# Editing an antibody Fv against a Clostridium DUF3343 domain-containing protein

Target, the DUF3343 domain-containing protein from Clostridium: MNYIALFFTHSGAIKYNRFLRGKDIKTETSPIPRKLSSSCGIGVRFYMNENIDEILSEDLEKIYEIKEEDYNLVYQCE

Starting Fv, numbered sequentially along each chain: VH: QVQLVQSGAEVKKPGASVKVSCKASGYTFTYYAMHWVRQAPGQGLEWMGYIFPYNGYTKYNEKFRGKATMTSDTSASTAYMELSSLRSDDTAVYYCARRLWTNVYLGYWGQGTTVTVSS VL: DIVMTQSPSTLSASVGDRVTITCKASQDIDDILAWYQQKPGKAPKLLISDATTLQSGVPSRFSGSGSGTEFTLTISSLQPDDFATYFCQQVDNTPYTFGQGTKLEIK

Predicted complex (target, then binder):
Amino acid sequence: MNYIALFFTHSGAIKYNRFLRGKDIKTETSPIPRKLSSSCGIGVRFYMNENIDEILSEDLEKIYEIKEEDYNLVYQCE
Amino acid sequence: QVQLVQSGAEVKKPGASVKVSCKASGYTFTYYAMHWVRQAPGQGLEWMGYIFPYNGYTKYNEKFRGKATMTSDTSASTAYMELSSLRSDDTAVYYCARRLWTNVYLGYWGQGTTVTVSS
Amino acid sequence: DIVMTQSPSTLSASVGDRVTITCKASQDIDDILAWYQQKPGKAPKLLISDATTLQSGVPSRFSGSGSGTEFTLTISSLQPDDFATYFCQQVDNTPYTFGQGTKLEIK
């Protein structure tokens, strides 16, 4: 499944990207899609076959699952 | 209103252990890591590590690995830090702290717990 | 570990003075740095986030600057309430190290 993580700050995006890469998860950083809104304009895209609970951290605002052109919310801090 | 209320001062002998608690209120406990910071008398601040209660993930400053053990009880909204094999140089104030709502910096602090280790 | 070096360790100043405290990181930490104020017997208080962003409720005489490896905290006109110890902290990579502190004393 393909995901995009969203963040409160640029700092959070940098830290989370490093966290995923430290777990050998390929990542791509890019501006967030126009359909989505976030406190920070940078998203981290990644692919994962497993439950995302193990890669959740305090740096995250939201995670969406990407299905074609649609985005399904799967995690929100709060 | 976020509050972090720590357990009271402790006086211990060398070789003992102590468990400091940090009870959280005013937010959803599982979504925010609890950080621990120590300050020896007259000294600066030292970051010890954190626990993320959502999944139990811990990250330790390697200086404190084996000395400190960080745990949490989600049902009680409480984080714990246990110090083992206490020595006189473990005498310090120990703070719990949490990031602010929208950034990565420690904006919410407990009142501190003084741990004194003396023979 | 990223070493954070503050200077000076102690600074004596008078009310109304402009004060500058510096913090040097042993490696590039971008802008992922905070400044804290601590008074005796109290927990630290966050003043500046992301090197330059003033926290709500912090007087505008406080400002932060820098990125990469060198950072400054400036108090433009020192007030009696500002005599305290100041710490920088990097939050770029674990362990999230603090500087050793700068004690700001009344002259």

All structures and binding outcomes described here were computed, not measured.

1. Heavy F52N ranked far lower than the starting design, which remained the current lead. In CDR-H2, the phenylalanine had rested against target L56, S57 and E58. With asparagine there, the model found no reliable pose for the complex. A small polar amide probably could not replace the ring's broad packing surface.

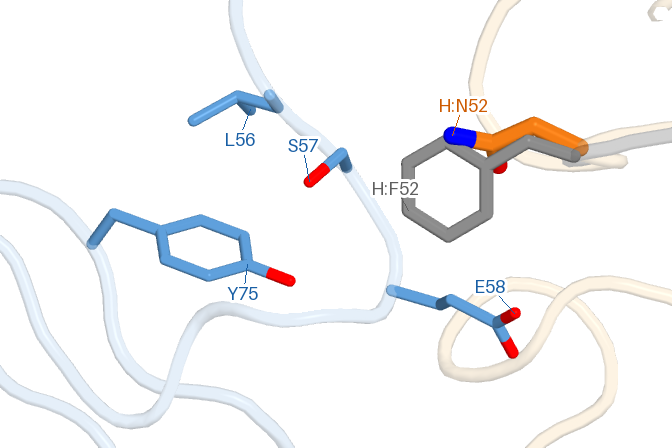
Heavy F52N laid onto the earlier pose near target L56, S57, E58 and Y75, with the old side chain gray, the new one orange and target residues blue. Only one of the repeated predictions is pictured each time, with dashes for its possible hydrogen bonds; the text counts only contacts that most of the models share.

2. Heavy Y31L with light N93R underperformed by a wide margin in silico. Heavy Y31, in CDR-H1, had lain against target Y75, C77 and E78, while light N93, in CDR-L3, had only grazed target R18. The new pose was uncertain. Losing the ring or bringing a positive charge near the target's arginine could each have contributed.

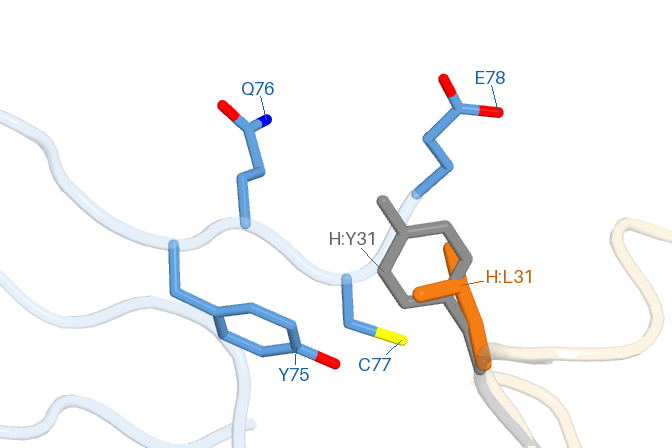
Heavy Y31L beside target Y75, Q76, C77 and E78.

3. Heavy R99K was far less likely to bind, by the model. This CDR-H3 arginine had packed against target F8, formed a salt bridge with target E58 and hydrogen-bonded to that residue's backbone. Lysine kept the charge but gave no dependable pose, suggesting that arginine's reach and flat, hydrogen-bonding guanidinium group mattered too.

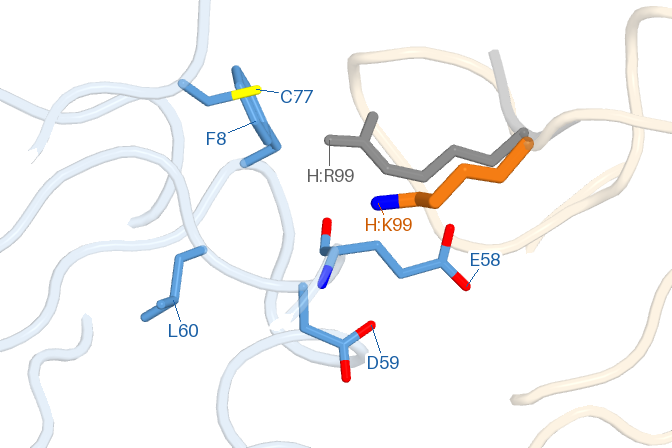
Heavy R99K overlaid on the earlier pose, with target F8, E58, D59 and L60.

4. Heavy H35W/R99A ranked far below the current lead. Both original residues had engaged target E58, heavy H35 through a hydrogen bond from CDR-H1. Alanine could not form the salt bridge, and tryptophan may have crowded the glutamate, although no trustworthy structure emerged to show this.

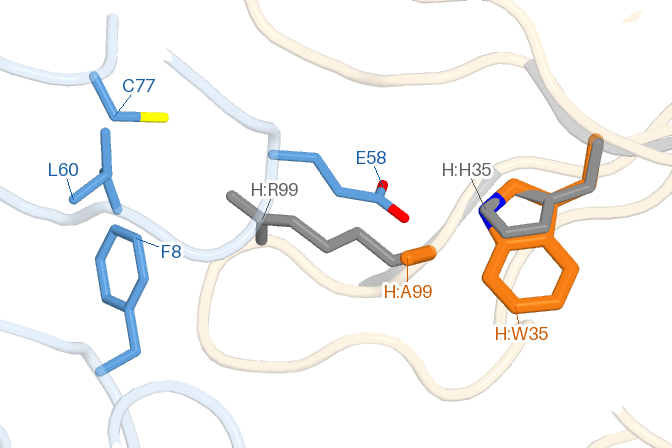
Heavy H35W/R99A on the earlier pose, near target F8, E58, L60 and C77.

5. With heavy Y32S/A33H, the design greatly underperformed in silico. These CDR-H1 neighbours had touched target C77 and E58, respectively, and the edited Fv could not be placed with confidence. Serine may have left a gap, or histidine may have been too large for the space beside target E58.

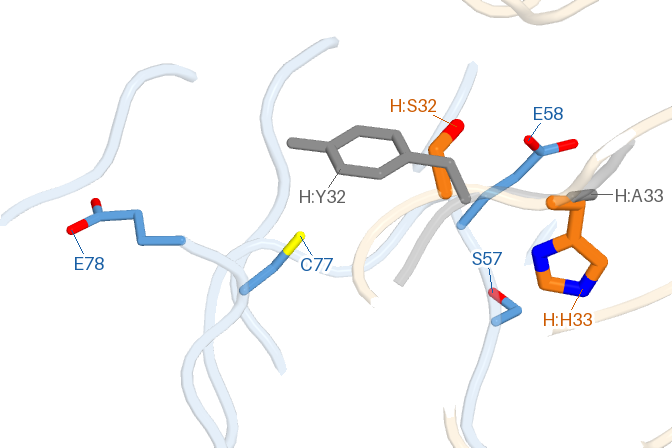
Heavy Y32S/A33H with target S57, E58, C77 and E78.

6. Heavy Y31I alone ranked far lower. Its pose was unresolved, but the single edit showed that this position was sensitive by itself. A branched aliphatic side chain was apparently a poor substitute for tyrosine against target Y75, C77 and E78.

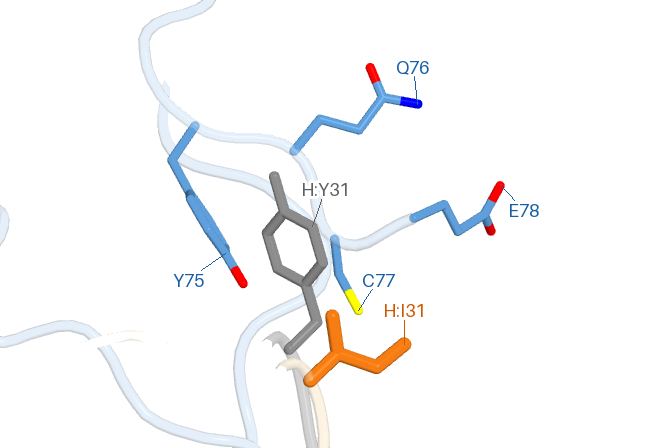
Heavy Y31I next to target Y75 through E78.

7. Heavy Y31F/Y105R made binding much less likely, by the model, and left the pose in doubt. Phenylalanine kept the ring at heavy 31 but lacked the hydroxyl, while heavy Y105, in CDR-H3, had only brushed target S11. The missing polar group may have mattered, but its effect could not be separated from that of the new arginine.

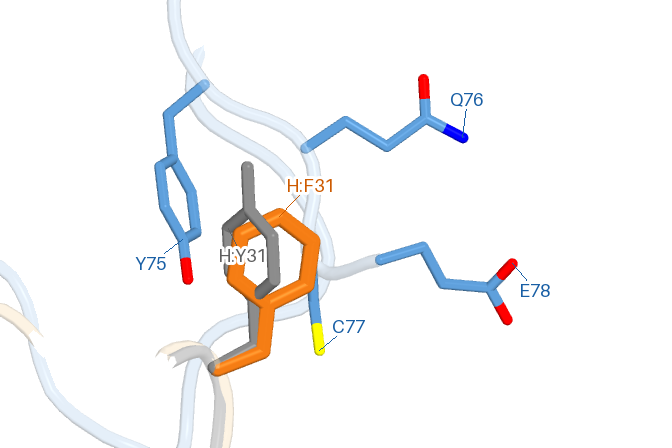
Heavy Y31F superimposed on the earlier pose, beside target Y75 through E78.

8. Heavy T28I with light D30P ranked lower. Both sites were peripheral: heavy T28, in CDR-H1, had lightly touched target E78, and light D30, in CDR-L1, had skimmed target H10 and I14. With no reliable new pose, these faint contacts did not explain the drop, though proline can alter a loop's shape.

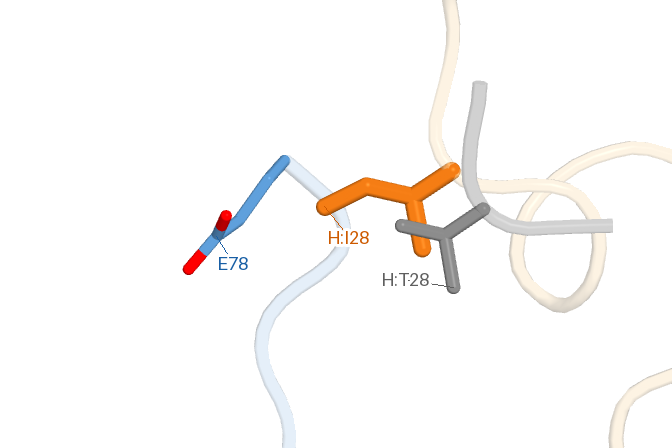
Heavy T28I near target E78.

9. Heavy F52Y strongly underperformed in silico. Adding just a hydroxyl to the ring that met target L56, S57 and E58 left the model without a convincing complex. Together with the asparagine result, this suggested a snug site that suited a nonpolar ring and had little room for additions.

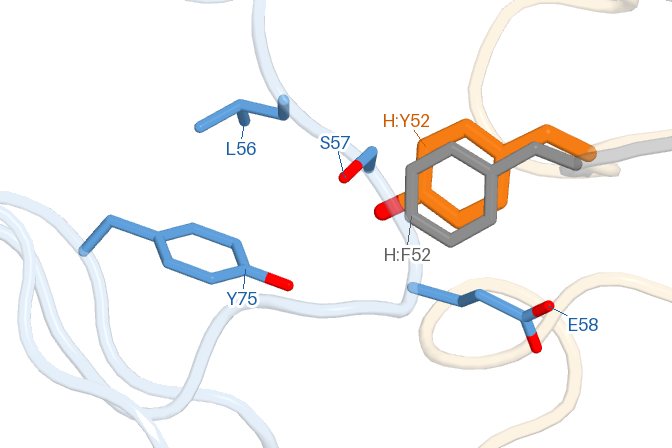
Heavy F52Y placed on the earlier pose, with target L56, S57, E58 and Y75.

10. The model rated heavy Y31S/R99N far less likely to bind and settled on no clear pose. The edits removed both the ring beside the end of the target chain and the charge paired with target E58. Each position had already proved sensitive alone, so either could have accounted for the loss.

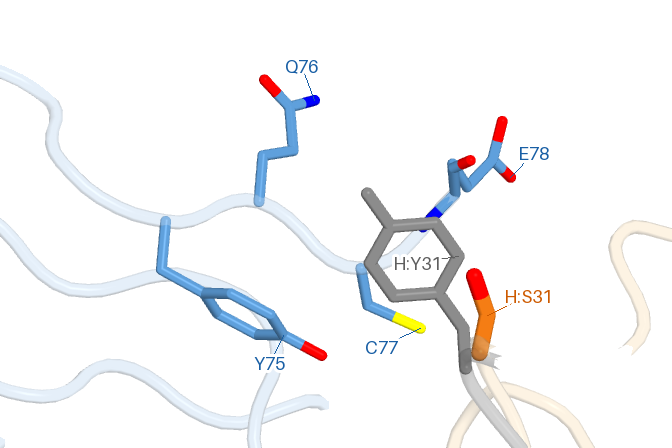
Heavy Y31S on the earlier pose, alongside target Y75 through E78.

11. Heavy Y31V/Y54I ranked far lower. Both tyrosines had contacted target Y75, and heavy Y54, in CDR-H2, had also leaned on target L56. The new contacts could not be established, but smaller, branched side chains probably covered this patch less well than the rings.

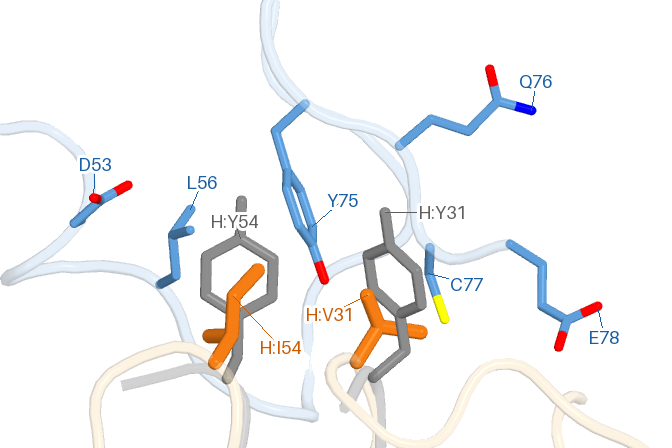
Heavy Y31V/Y54I among target D53, L56 and Y75 through E78.

12. Heavy Y54G/R99Q underperformed sharply in silico, so the starting design was still the current lead. Glycine offered no side chain to target L56 and Y75, and glutamine, though able to hydrogen-bond, had no charge to pair with target E58. Either loss was a plausible cause, with no firm pose to distinguish them.

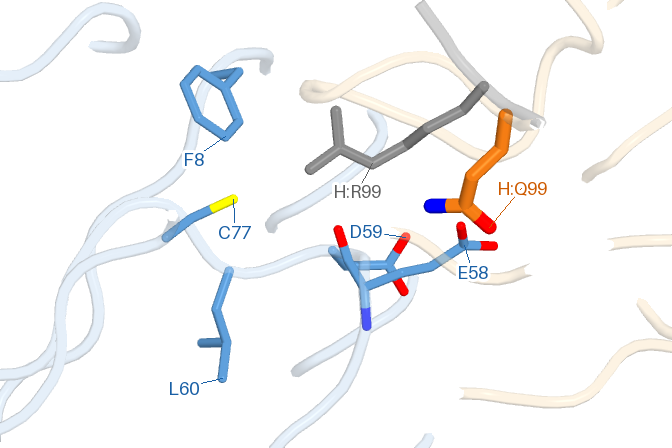
Heavy R99Q laid over the earlier pose, near target F8, E58, D59 and L60.

13. Light N93D ranked higher and became the current lead. Where asparagine had scarcely reached target R18, aspartate packed against it, and elsewhere heavy Y57 gained contact with target F19. Attraction between the new negative charge and the arginine was a reasonable explanation, although no salt bridge appeared between them in this design.

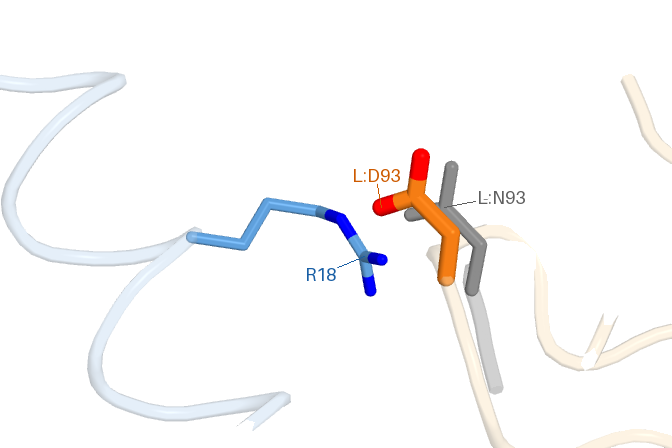
Light N93D facing target R18.

14. Heavy N103S with light D92F far outperformed the current lead in silico, and both edits were carried forward alongside light N93D. Light D92, in CDR-L3, had held target R18 through a salt bridge and a hydrogen bond from its own backbone. Phenylalanine packed against that arginine instead, while light D93 switched from packing to a salt bridge with it. The neighbours thus seemed to divide the work, one supplying a ring and the other a charge. Heavy 103, in CDR-H3, only skirted target T9 before and after, but its share of the gain was not isolated.

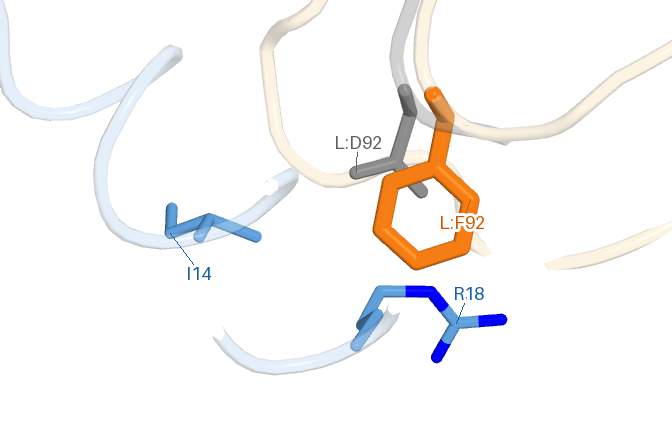
Light D92F beside target I14 and R18.

15. Heavy Y31H/Y57Q was more likely to bind, by the model, and took over as the current lead. Histidine gave up packing against target Y75, kept it against C77 and E78, and added hydrogen bonds to the backbone of target Q76 and E78. In CDR-H2, heavy Y57 had by then made only glancing contact with target F19, whereas glutamine hydrogen-bonded to the backbone of target E54. Heavy Y32 also gained packing against target E78, as did light D31 and D50 against target H10. Both new side chains seemed suited to accessible target backbone, and neither could be credited alone.

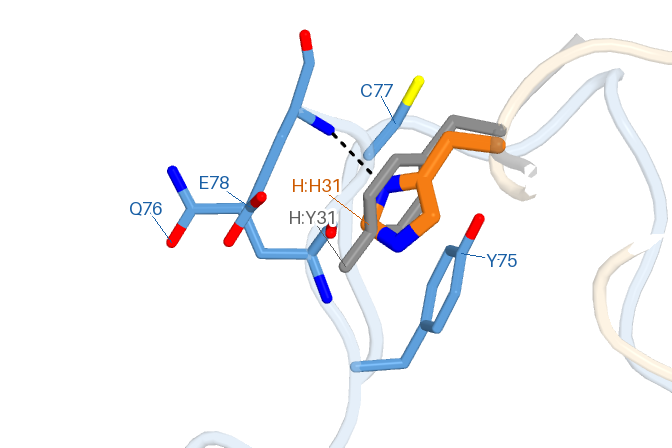
Heavy Y31H with target Y75, Q76, C77 and E78.

16. Heavy H31S/A33N ranked far lower than the current lead and was not kept. Serine retained the hydrogen bond to the backbone of target E78 but lost the one to Q76, along with histidine's packing. Asparagine preserved alanine's contacts with target E58 and added a side-chain hydrogen bond to it. However, heavy F52 no longer packed against target E58, nor heavy Y32 against target E78, and light D31 lost its hydrogen bond to target H10. The added bond apparently could not offset a poorer fit across the interface.

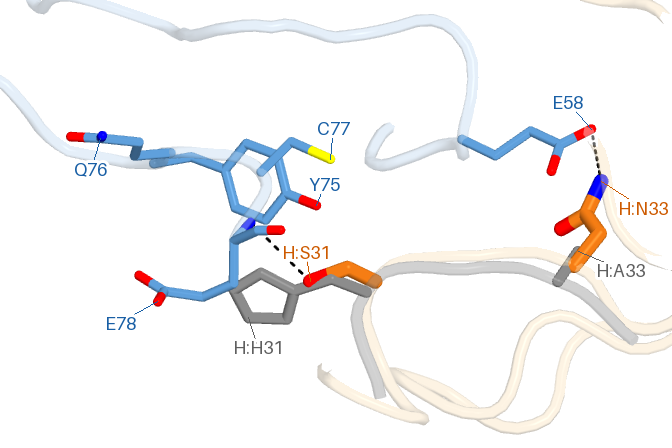
Heavy H31S/A33N near target E58 and Y75 through E78.

Design 15 was the best overall. It carried heavy Y31H/Y57Q/N103S and light D92F/N93D, ranked far higher than the start, and had a confidently predicted interface.

Final sequence: VH: QVQLVQSGAEVKKPGASVKVSCKASGYTFTHYAMHWVRQAPGQGLEWMGYIFPYNGQTKYNEKFRGKATMTSDTSASTAYMELSSLRSDDTAVYYCARRLWTSVYLGYWGQGTTVTVSS VL: DIVMTQSPSTLSASVGDRVTITCKASQDIDDILAWYQQKPGKAPKLLISDATTLQSGVPSRFSGSGSGTEFTLTISSLQPDDFATYFCQQVFDTPYTFGQGTKLEIK

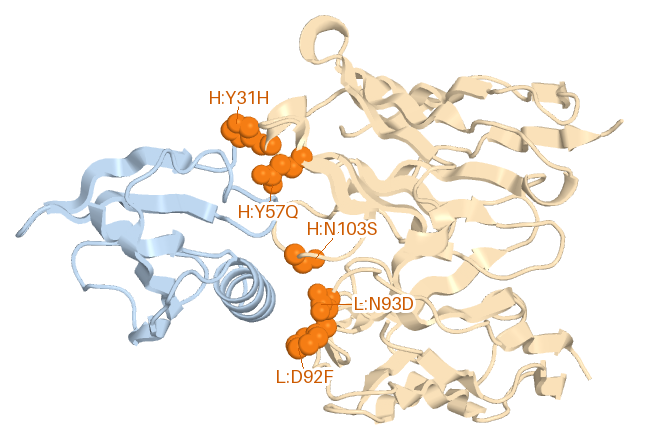
The whole final complex, with the target pale blue, the binder pale orange and side chains that differ from the start as orange spheres.

Against this target, the predictions favored a heavy chain fitted closely around target E58: arginine at heavy 99 for the salt bridge and backbone hydrogen bond, histidine at heavy 35 as a further polar partner, and a small alanine at heavy 33. Beside these, they favored phenylalanine at heavy 52 against target L56 through E58, and tyrosine at heavy 54 against target L56 and Y75. Single edits supported the preferences at heavy 52 and 99, while the others rested on contacts and paired edits.

At the end of the target chain, the predictions favored rings able to hydrogen-bond, with histidine or tyrosine at heavy 31 and tyrosine at heavy 32. Amides at heavy 55 and 57 suited the backbone of target D53, E54 and L56. On the light chain, the preferred arrangement met target R18 with an aromatic ring at 92 and an acid at 93, while light D31, I32, D50, V91 and Y96 held the helical patch at target H10, S11, I14 and K15.

The predictions argued against aliphatic side chains or serine at heavy 31, extra bulk at heavy 33 or 35, and even the conservative-looking heavy R99K and F52Y. They favored new polar contacts where the packing around target E58 stayed intact.